# Designing a nanobody against a DUF1579 protein

The target was a DUF1579 domain-containing protein from unclassified Pseudomonadota, and the sequence used may represent one domain of it.

Target sequence: MKARNILLSLLFSLASVAYSSEKSAPDQKMAEMMKAWQDSATPGPEHAMLKSLVGKWKVTTKSWQSEGAVPEETVGSSTFKSILGGRFVQQDFKGKMMGQSYEGTGMMGYNNVTKKFESTWHDSMSTASMRLEGTFDPTTKVIAETGEYHCPIRKSSQKMRSEFKIIDNNNATFTMYMPDMATGKEFKGMEQVYKRQ

Starting nanobody: QVQLVESGGGLVQAGGTLKLSCAASGSISSFVKMAWYRQAPGKQRELVASILRDGGTDYADSVKGRFTISKDNAENTLYLRMNSLKPEDTAVYYCKAQTPLFMLLFGYWGQGTQVTVSS

Predicted structure:
Amino acid sequence: MKARNILLSLLFSLASVAYSSEKSAPDQKMAEMMKAWQDSATPGPEHAMLKSLVGKWKVTTKSWQSEGAVPEETVGSSTFKSILGGRFVQQDFKGKMMGQSYEGTGMMGYNNVTKKFESTWHDSMSTASMRLEGTFDPTTKVIAETGEYHCPIRKSSQKMRSEFKIIDNNNATFTMYMPDMATGKEFKGMEQVYKRQ
Amino acid sequence: QVQLVESGGGLVQAGGTLKLSCAASGSISSFVKMAWYRQAPGKQRELVASILRDGGTDYADSVKGRFTISKDNAENTLYLRMNSLKPEDTAVYYCKAQTPLFMLLFGYWGQGTQVTVSS
């Protein structure tokens, strides 16, 4: 009678241990992979910052051929839209440059994996793409980006950097810096003042 | 790198005609705007005439009706025909080519050609 009851108790204990250990590793690995995917795909505070740009803007653009030159100044407009489930903001710009109609389209995003802002620009003046990436400084409120474009005139890559500042709900600035053709010294090649309409 | 070389300057009597050329070392069809500027001794450089990619032209008031800007995309050359020349047209004439790209201004100057109009 005592030996039979001890044997049944041991069998129940062994079954509980075996059942517990058989199910941990594959399910845990799948859960970790799903979380990594969800974290990479989910919009966060950086995407909300970009979404704050949504709306219509008057854009005053100044452009300099070289440091100290008299700038060309024009007025255009931009419309910002939140797209792809709030993961990107698209800007559509219309205006003039050198008396010619000018259109441009940009996209701004934040890559949760690389922890970088990413921007692109395309316009009606060429078939080229500009791609920039960089970071936000909360002290200055500046998204600072860098990138390169292939210059069709020089037939070489040219470095650029930009600063985009969201001042408040109705005001933003964009500045692009490039090396001076003669001196190689960095100068302000373009500046835009955005005013919400 | 694109180079612009002006030619066709020289000495001419008042009432005369000159044709300036600006030869580019690369394609001019990529420039949105090409122009002639001039600079007289002790004066600032001034716009004389401009031509857009689509063919639209503009002239300084002092040269309207006398000067004609044109270009030849196949020959990569900009021209300025100058008729009824006056002593006031005496200057170094410069070719300029410009294009915007990503809202930046890109532009190149030639080294200039002297035009001298004697009375």
């Amino acid at each position: 009678m005592k030996a039979r009851n001890i044997l049944l108790s041991l069998l129940f204990s062994l079954a509980s241990v075996a059942y517990s250990s058989e199910k941990s590793a594959p399910d845990q690995k799948m859960a970790e992979m799903m979380k990594a995917w969800q974290d990479s795909a989910t919009p966060g505070p950086e995407h909300a910052m970009l979404k704050s740009l949504v709306g219509k803007w008057k854009v005053t653009t100044k452009s300099w051929q070289s440091e100290g030159a008299v700038p060309e100044e024009t007025v255009g407009s931009s419309t910002f839209k939140s797209i792809l489930g709030g993961r990107f903001v698209q800007q559509d710009f219309k205006g003039k440059m050198m008396g010619q109609s000018y259109e441009g389209t940009g996209m701004m995003g934040y890559n949760n994996v690389t922890k970088k802002f990413e921007s692109t620009w395309h316009d009606s003046m060429s078939t080229a793409s500009m791609r920039l990436e960089g970071t936000f400084d909360p002290t200055t409120k500046v998204i600072a980006e860098t990138g390169e474009y292939h210059c069709p005139i020089r037939k070489s890559s040219q470095k650029m950097r930009s600063e985009f500042k969201i001042i408040d709900n109705n005001n933003a600035t964009f500045t692009m810096y490039m090396p001076d053709m003669a001196t190689g010294k960095e100068f302000k090649g373009m500046e835009q003042v955005y005013k919400r309409q | 790198q694109v180079q612009l070389v002006e030619s066709g300057g020289g000495l001419v009597q008042a009432g005369g005609t000159l044709k300036l050329s600006c030869a580019a070392s690369g394609s001019i069809s990529s420039f949105v705007k090409m122009a002639w500027y001039r600079q007289a001794p002790g004066k600032q450089r001034e716009l004389v005439a401009s031509i857009l990619r689509d063919g639209g032209t503009d002239y300084a008031d002092s040269v309207k009706g006398r000067f004609t800007i044109s270009k030849d995309n196949a020959e990569n050359t900009l021209y300025l025909r100058m008729n009824s020349l006056k002593p006031e047209d005496t200057a170094v004439y410069y070719c300029k080519a410009q294009t915007p790209l990503f809202m930046l201004l890109f532009g190149y100057w030639g080294q200039g050609t002297q035009v001298t109009v004697s009375s």

The site lay mainly on the target's strands and adjoining loops. It combined aromatic residues (Phe93, Tyr102, Trp121, Tyr149), many methionines (including Met97, Met98, Met176, Met178 and Met190) and a polar group of Ser63, Gln65 and Glu72. The 119-residue nanobody met it chiefly through CDR3.

All structures and binding effects described here were computed, not measured. Each trial was compared with the parent sequence, meaning the best design up to that point. Numbering runs sequentially along each chain and follows no antibody scheme.

## Trial 1: D54T/T99N/L104V

D54T/T99N/L104V left predicted affinity about level, so the parent sequence stayed. In CDR3, Val104 kept the leucine's packing against target Met178 and Gly189 but no longer reached Met160 or Met176. Binder positions 54 (CDR2) and 99 (CDR3) made only glancing contacts before and after. Nearby, binder Leu105 gained a backbone hydrogen bond and Phe102 lost one, so gains and losses may have cancelled.

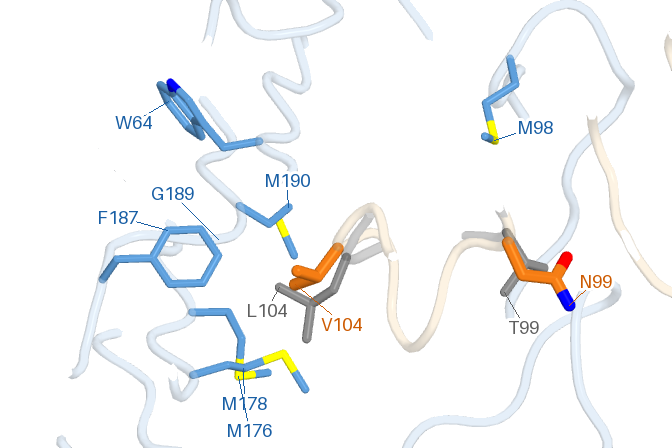
L104V and T99N near target Met98, Met176, Met178 and Gly189, with old side chains in gray, new ones in orange and target residues in blue. Each close-up shows one of several predicted models, with close polar atoms joined by dashes; some don't hold up in repeat predictions, and the text doesn't count them.

## Trial 2: L104F

L104F was predicted to weaken binding and was dropped. The phenylalanine met the same target residues as the leucine: Met160, Met176, Met178 and Gly189. The contacts therefore did not explain the decline, although a rigid ring may fit this methionine-lined surface less comfortably than a smaller aliphatic group.

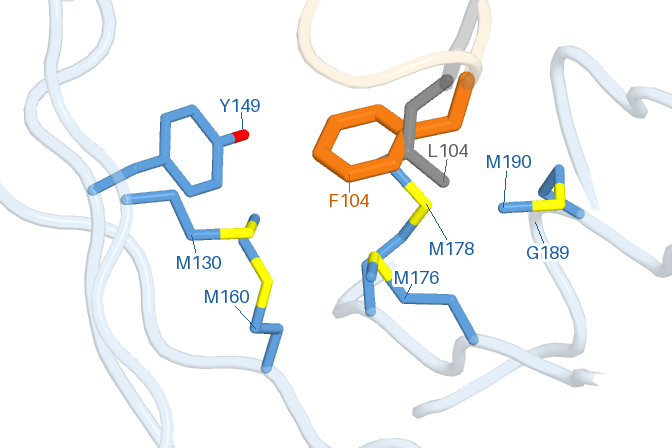
L104F with target Met160, Met176, Met178 and Gly189.

## Trial 3: P100V

With P100V, predicted affinity rose, and the variant became the parent sequence. The CDR3 proline had rested against target Met97, Met98 and Met125, whereas valine retained only Met97 and Met125. Added contact was thus not the explanation. Valine stays nonpolar while lifting proline's backbone restriction, which may have let the loop settle better.

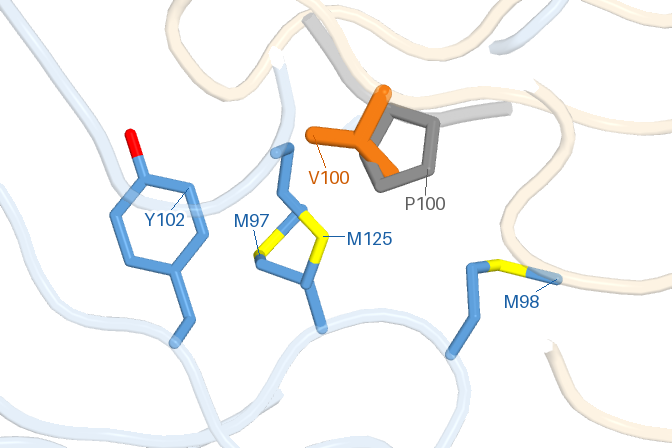
P100V beside target Met97, Met98 and Met125.

## Trial 4: V32P/L105D/G107L

V32P/L105D/G107L was predicted to impair binding severely and was discarded. No reliable bound structure emerged, so only the old contacts could be read. Binder Val32 in CDR1 had lain against target Met98, Gln100 and Met125. In CDR3, Leu105 had covered target Ser63, Gln65 and Met98, and the Gly107 backbone had hydrogen-bonded to Gln65. A proline constraint or a negative charge near target Glu72 could have been costly, but neither was tested alone.

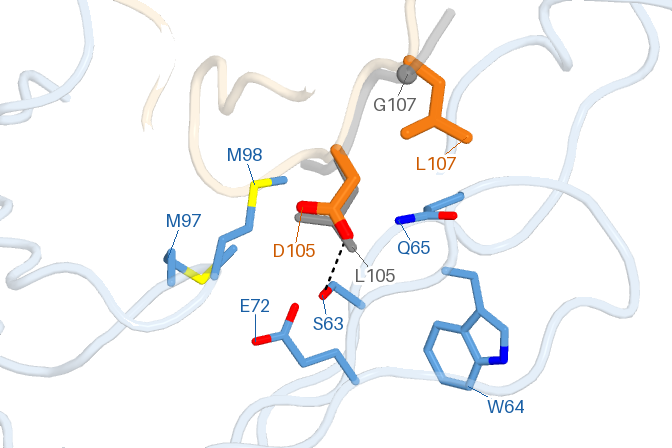
L105D and G107L with target Ser63, Gln65, Glu72 and Met98.

## Trial 5: S30G/K96D/L101G

The S30G/K96D/L101G variant ranked far lower, and the parent sequence was kept. Its placement on the target was too uncertain to assign contacts. Beforehand, binder Ser30 in CDR1 had no consistent partner, while in CDR3 Lys96 grazed target Gln65 and Leu101 packed against target Tyr149. Removing that leucine, reversing a charge and adding two flexible glycines could each have unsettled the loops.

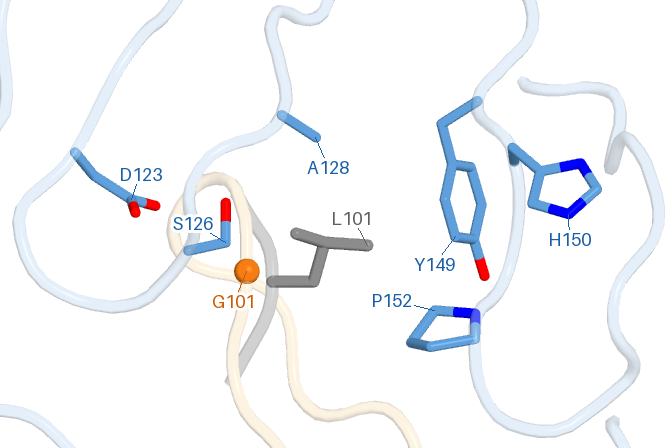
L101G near target Ala128, Tyr149 and Pro152.

## Trial 6: Q98A/L105Q/G107Y

Q98A/L105Q/G107Y, all in CDR3, was predicted to strengthen binding and was carried forward. Binder Gln105 preserved the leucine's packing on target Ser63, Gln65 and Met98 and added hydrogen bonds to Ser63 and Glu72. Binder Ala98 gave up a hydrogen bond to target Gln65 and sat against Met98, while Tyr107 replaced a backbone bond to Gln65 with packing.

A neutral amide can both donate and accept hydrogen bonds, which plausibly suited this polar patch. The gain nevertheless belonged to the three mutations together.

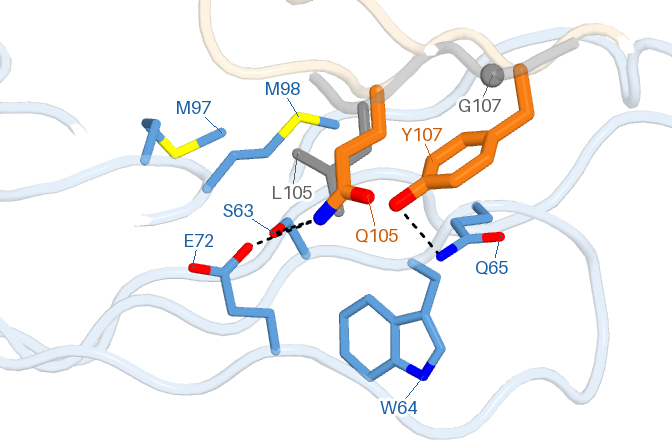
L105Q and G107Y beside target Ser63, Gln65, Glu72 and Met98.

## Trial 7: M103T

Predicted affinity fell sharply with M103T, which was not kept. The CDR3 methionine had reached target Phe93, Tyr102 and Met190. Threonine touched Met97 and Met190 but lost both aromatic partners, and neighboring binder Leu104 lost target Met176 and Gly189. A short, branched, polar side chain probably filled this hydrophobic pocket poorly and disturbed the adjacent packing.

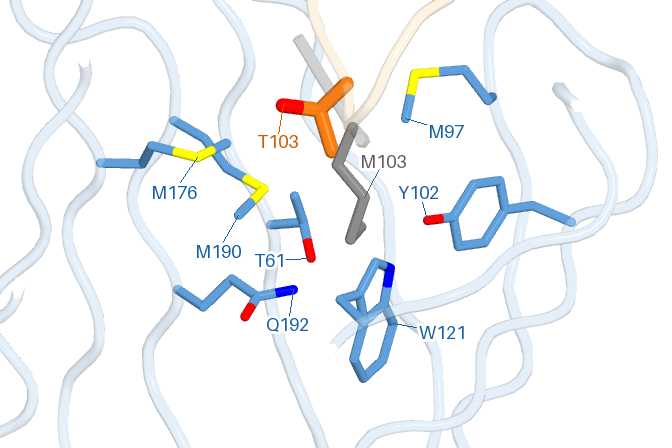
M103T among target Met97, Tyr102, Trp121 and Met190.

## Trial 8: V100P/Q105E/F106Y

V100P/Q105E/F106Y ranked lower and was set aside. Binder Glu105 hydrogen-bonded to target Ser63 and Gln65, but it placed a negative charge beside Glu72, with which glutamine had formed a bond. Binder Tyr106 added a hydrogen bond to target Tyr149 and contacts with Cys151 and Ile153, while losing Met181. Binder Pro100 kept valine's partners. Charge repulsion was a plausible cost, though the returning proline or the tyrosine could also have contributed.

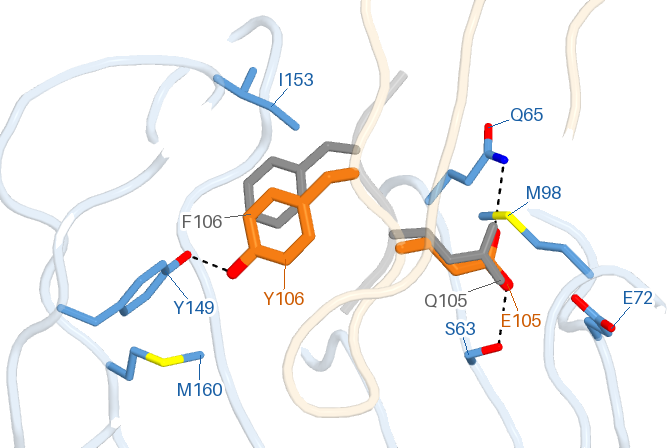
Q105E and F106Y with target Ser63, Gln65, Glu72 and Tyr149.

## Trial 9: A98G/V100P/Y107G

The combination A98G/V100P/Y107G was predicted to weaken binding, leaving the parent sequence in place. Binder Ala98 had packed against target Met98, and Tyr107 against target Gln65; the glycines only brushed these residues. Binder Pro100 again met the same three methionines as valine. Lost side-chain surface and altered loop flexibility were likely costs, but their shares could not be separated.

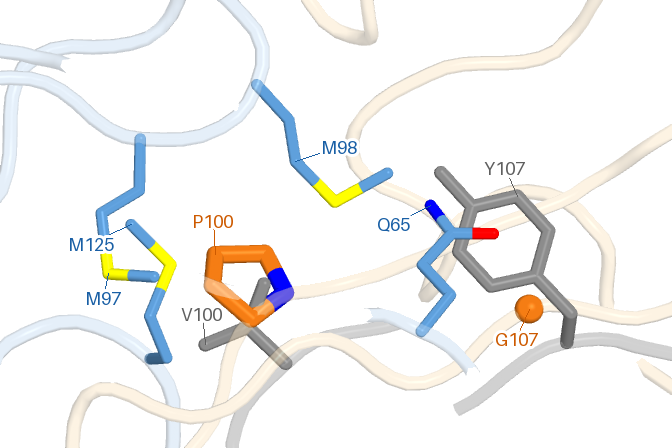
V100P and Y107G near target Gln65, Met97, Met98 and Met125.

## Trial 10: M103A

M103A lowered predicted affinity and was not adopted. Alanine made a backbone hydrogen bond to target Tyr102 but lost methionine's packing on Phe93, Tyr102 and Met190. Binder Gln105 also lost its bond to target Ser63. Both short replacements thus suggested a pocket that needed filling. Threonine's larger penalty may have reflected its hydroxyl group or its branching next to the backbone.

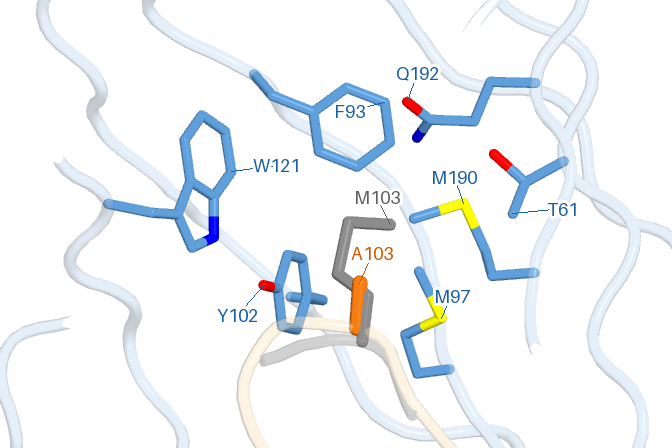
M103A with target Phe93, Tyr102, Trp121 and Met190.

## Trial 11: D54S/V100P/M103L

D54S/V100P/M103L ranked about level with the parent sequence, which was retained. Binder Leu103 kept methionine's partners, added target Met97 and Trp121, and formed a backbone bond to target Tyr102. Binder Ser54 lost a marginal contact with target Gln100, and Pro100 preserved valine's contacts. A large aliphatic residue therefore seemed acceptable at position 103. It might even have offset a cost from proline, but it was not tested alone.

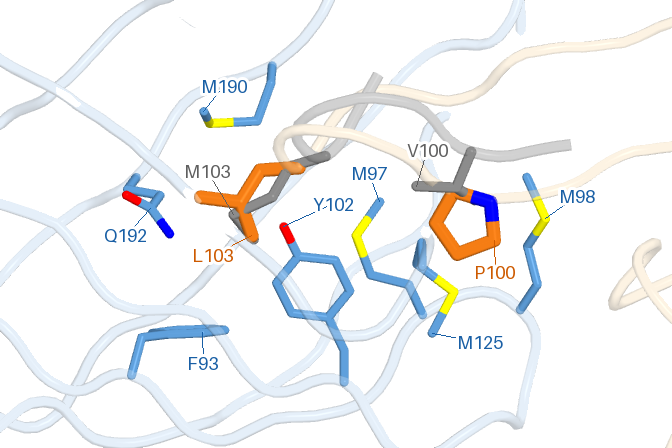
M103L and V100P among target Phe93, Met97, Tyr102 and Met190.

## Trial 12: L52I

L52I was predicted to improve binding and gave the new parent sequence. This CDR2 leucine had packed against target Gln100, whereas isoleucine only skimmed Met98, Gly99 and Gln100. The new contacts arose around it: binder Val32 reached target Met125, Lys33 reached Met98, and Asp54 formed a backbone hydrogen bond with Gln100. Moving the side-chain branch may have helped CDR1 and CDR2 seat against this edge of the site.

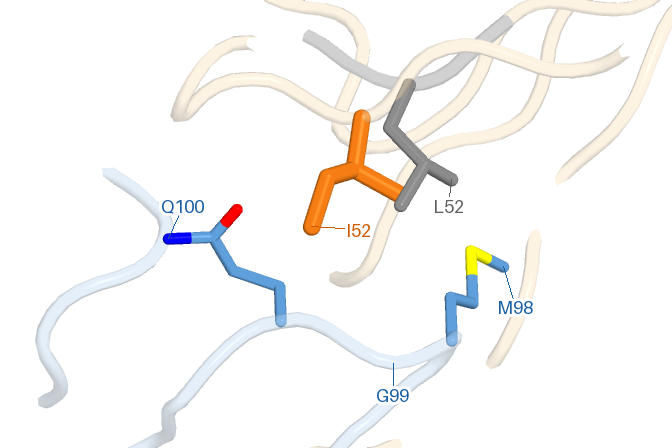
L52I beside target Met98, Gly99 and Gln100.

## Trial 13: R53H

The R53H variant ranked lower and went no further. The CDR2 arginine had lightly touched target Gln100, Ser124 and Met125, while histidine packed against Gln100 alone. Arginine's reach or positive charge may have mattered, but such slight contacts offered no firm explanation.

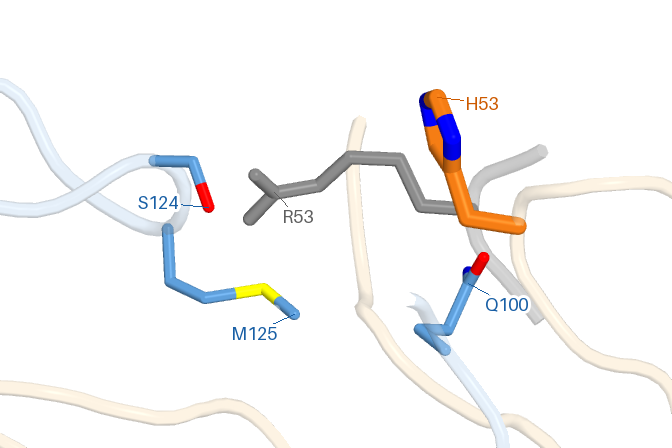
R53H with target Gln100, Ser124 and Met125.

## Trial 14: F102Y

F102Y made little difference to predicted affinity, and phenylalanine was kept. The new CDR3 tyrosine still packed against target Trp121 and Met130 but lost Ala128, Ser129 and Tyr149. Its hydroxyl gained no hydrogen bond to the target. The retained ring packing may have supplied most of what this position contributed.

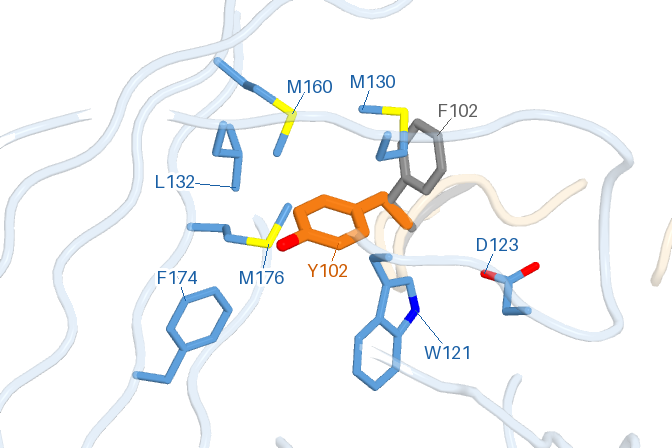
F102Y near target Trp121, Asp123 and Met130.

## Trial 15: A98N

After A98N, predicted binding was essentially unchanged, and the parent sequence stood. Asparagine lay against target Met98 just as alanine had, without recovering the hydrogen bond that the original glutamine made to Gln65. This CDR3 position apparently had room for a small amide but gained nothing from it.

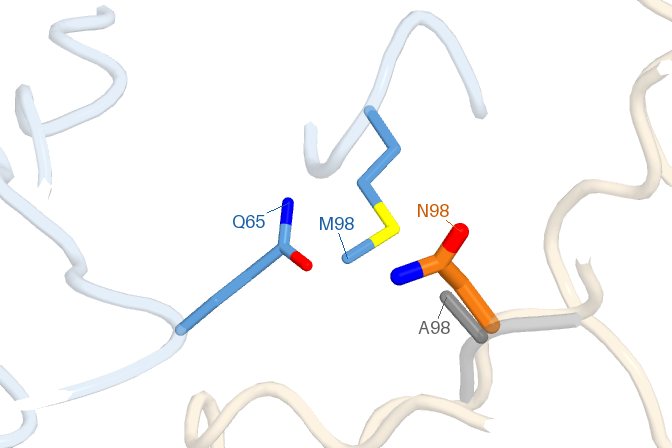
A98N with target Gln65 and Met98.

## Trial 16: K96M/L104I/Y107D

K96M/L104I/Y107D was predicted to weaken binding greatly and was discarded. Binder Met96 could not make lysine's hydrogen bond to target Gln65. Binder Ile104 kept target Met176 and Met178 but lost Gly189, and Asp107 traded tyrosine's packing on Gln65 and Met181 for faint contacts. Binder Gln105 also lost its hold on target Ser63. The losses clustered around the polar patch, suggesting that it had been disrupted, though no single mutation could be blamed.

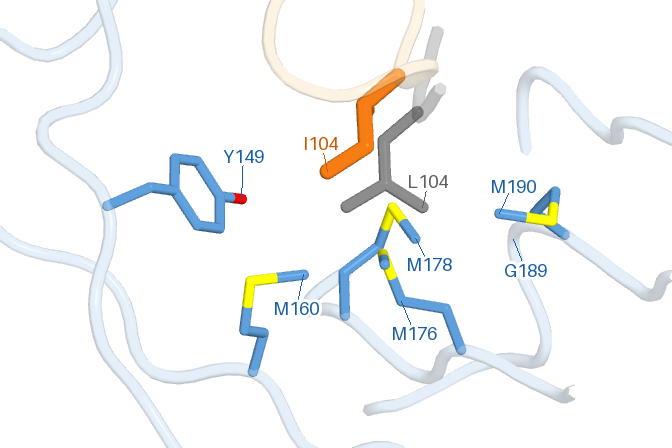
L104I among target Met176, Met178 and Gly189.

## The resulting design

The best design overall came from trial 12 and carried L52I/Q98A/P100V/L105Q/G107Y. It ranked far higher than the starting nanobody, and its modelled interface was of moderate confidence.

Final nanobody: QVQLVESGGGLVQAGGTLKLSCAASGSISSFVKMAWYRQAPGKQRELVASIIRDGGTDYADSVKGRFTISKDNAENTLYLRMNSLKPEDTAVYYCKAATVLFMLQFYYWGQGTQVTVSS

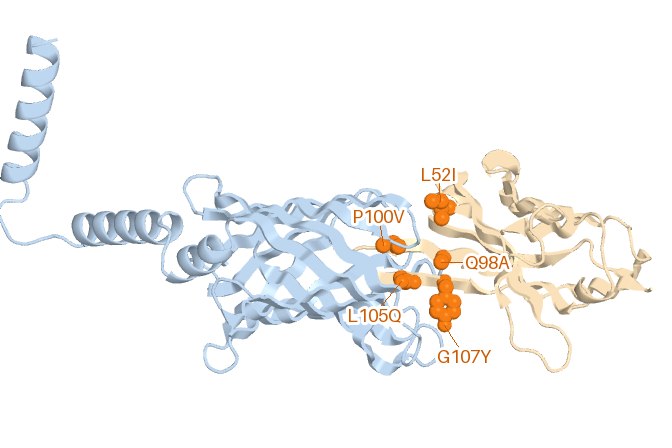
The whole final complex, with the target in pale blue, the binder in pale orange and the side chains that differ from the start as orange spheres.

## What this target wants from a binder

The predictions favored a CDR3 with a hydrophobic center. The clearest requirement was a long nonpolar side chain at binder position 103, against target Phe93, Tyr102 and Met190: methionine served, and leucine appeared tolerable. Binder position 102 accepted either phenylalanine or tyrosine against target Trp121 and Met130. Leucine suited position 104, beside target Met176 and Met178, and valine was preferred to proline at position 100. Binder Leu101 and Phe106 covered target Tyr149, although neither was varied alone.

At target Ser63, Gln65 and Glu72, the favored arrangement combined hydrogen bonds from binder Lys96 and Gln105 with packing from Tyr107, all supported by combined mutations only. Alanine or asparagine sufficed at binder position 98. In CDR2, isoleucine was preferred to leucine at 52, and arginine to histidine at 53.

The predictions argued against short side chains at binder position 103 and phenylalanine at 104. More tentatively, they disfavored acidic residues at 96, 105 and 107 and new glycines in CDR3, since every variant carrying one ranked lower but also contained other mutations.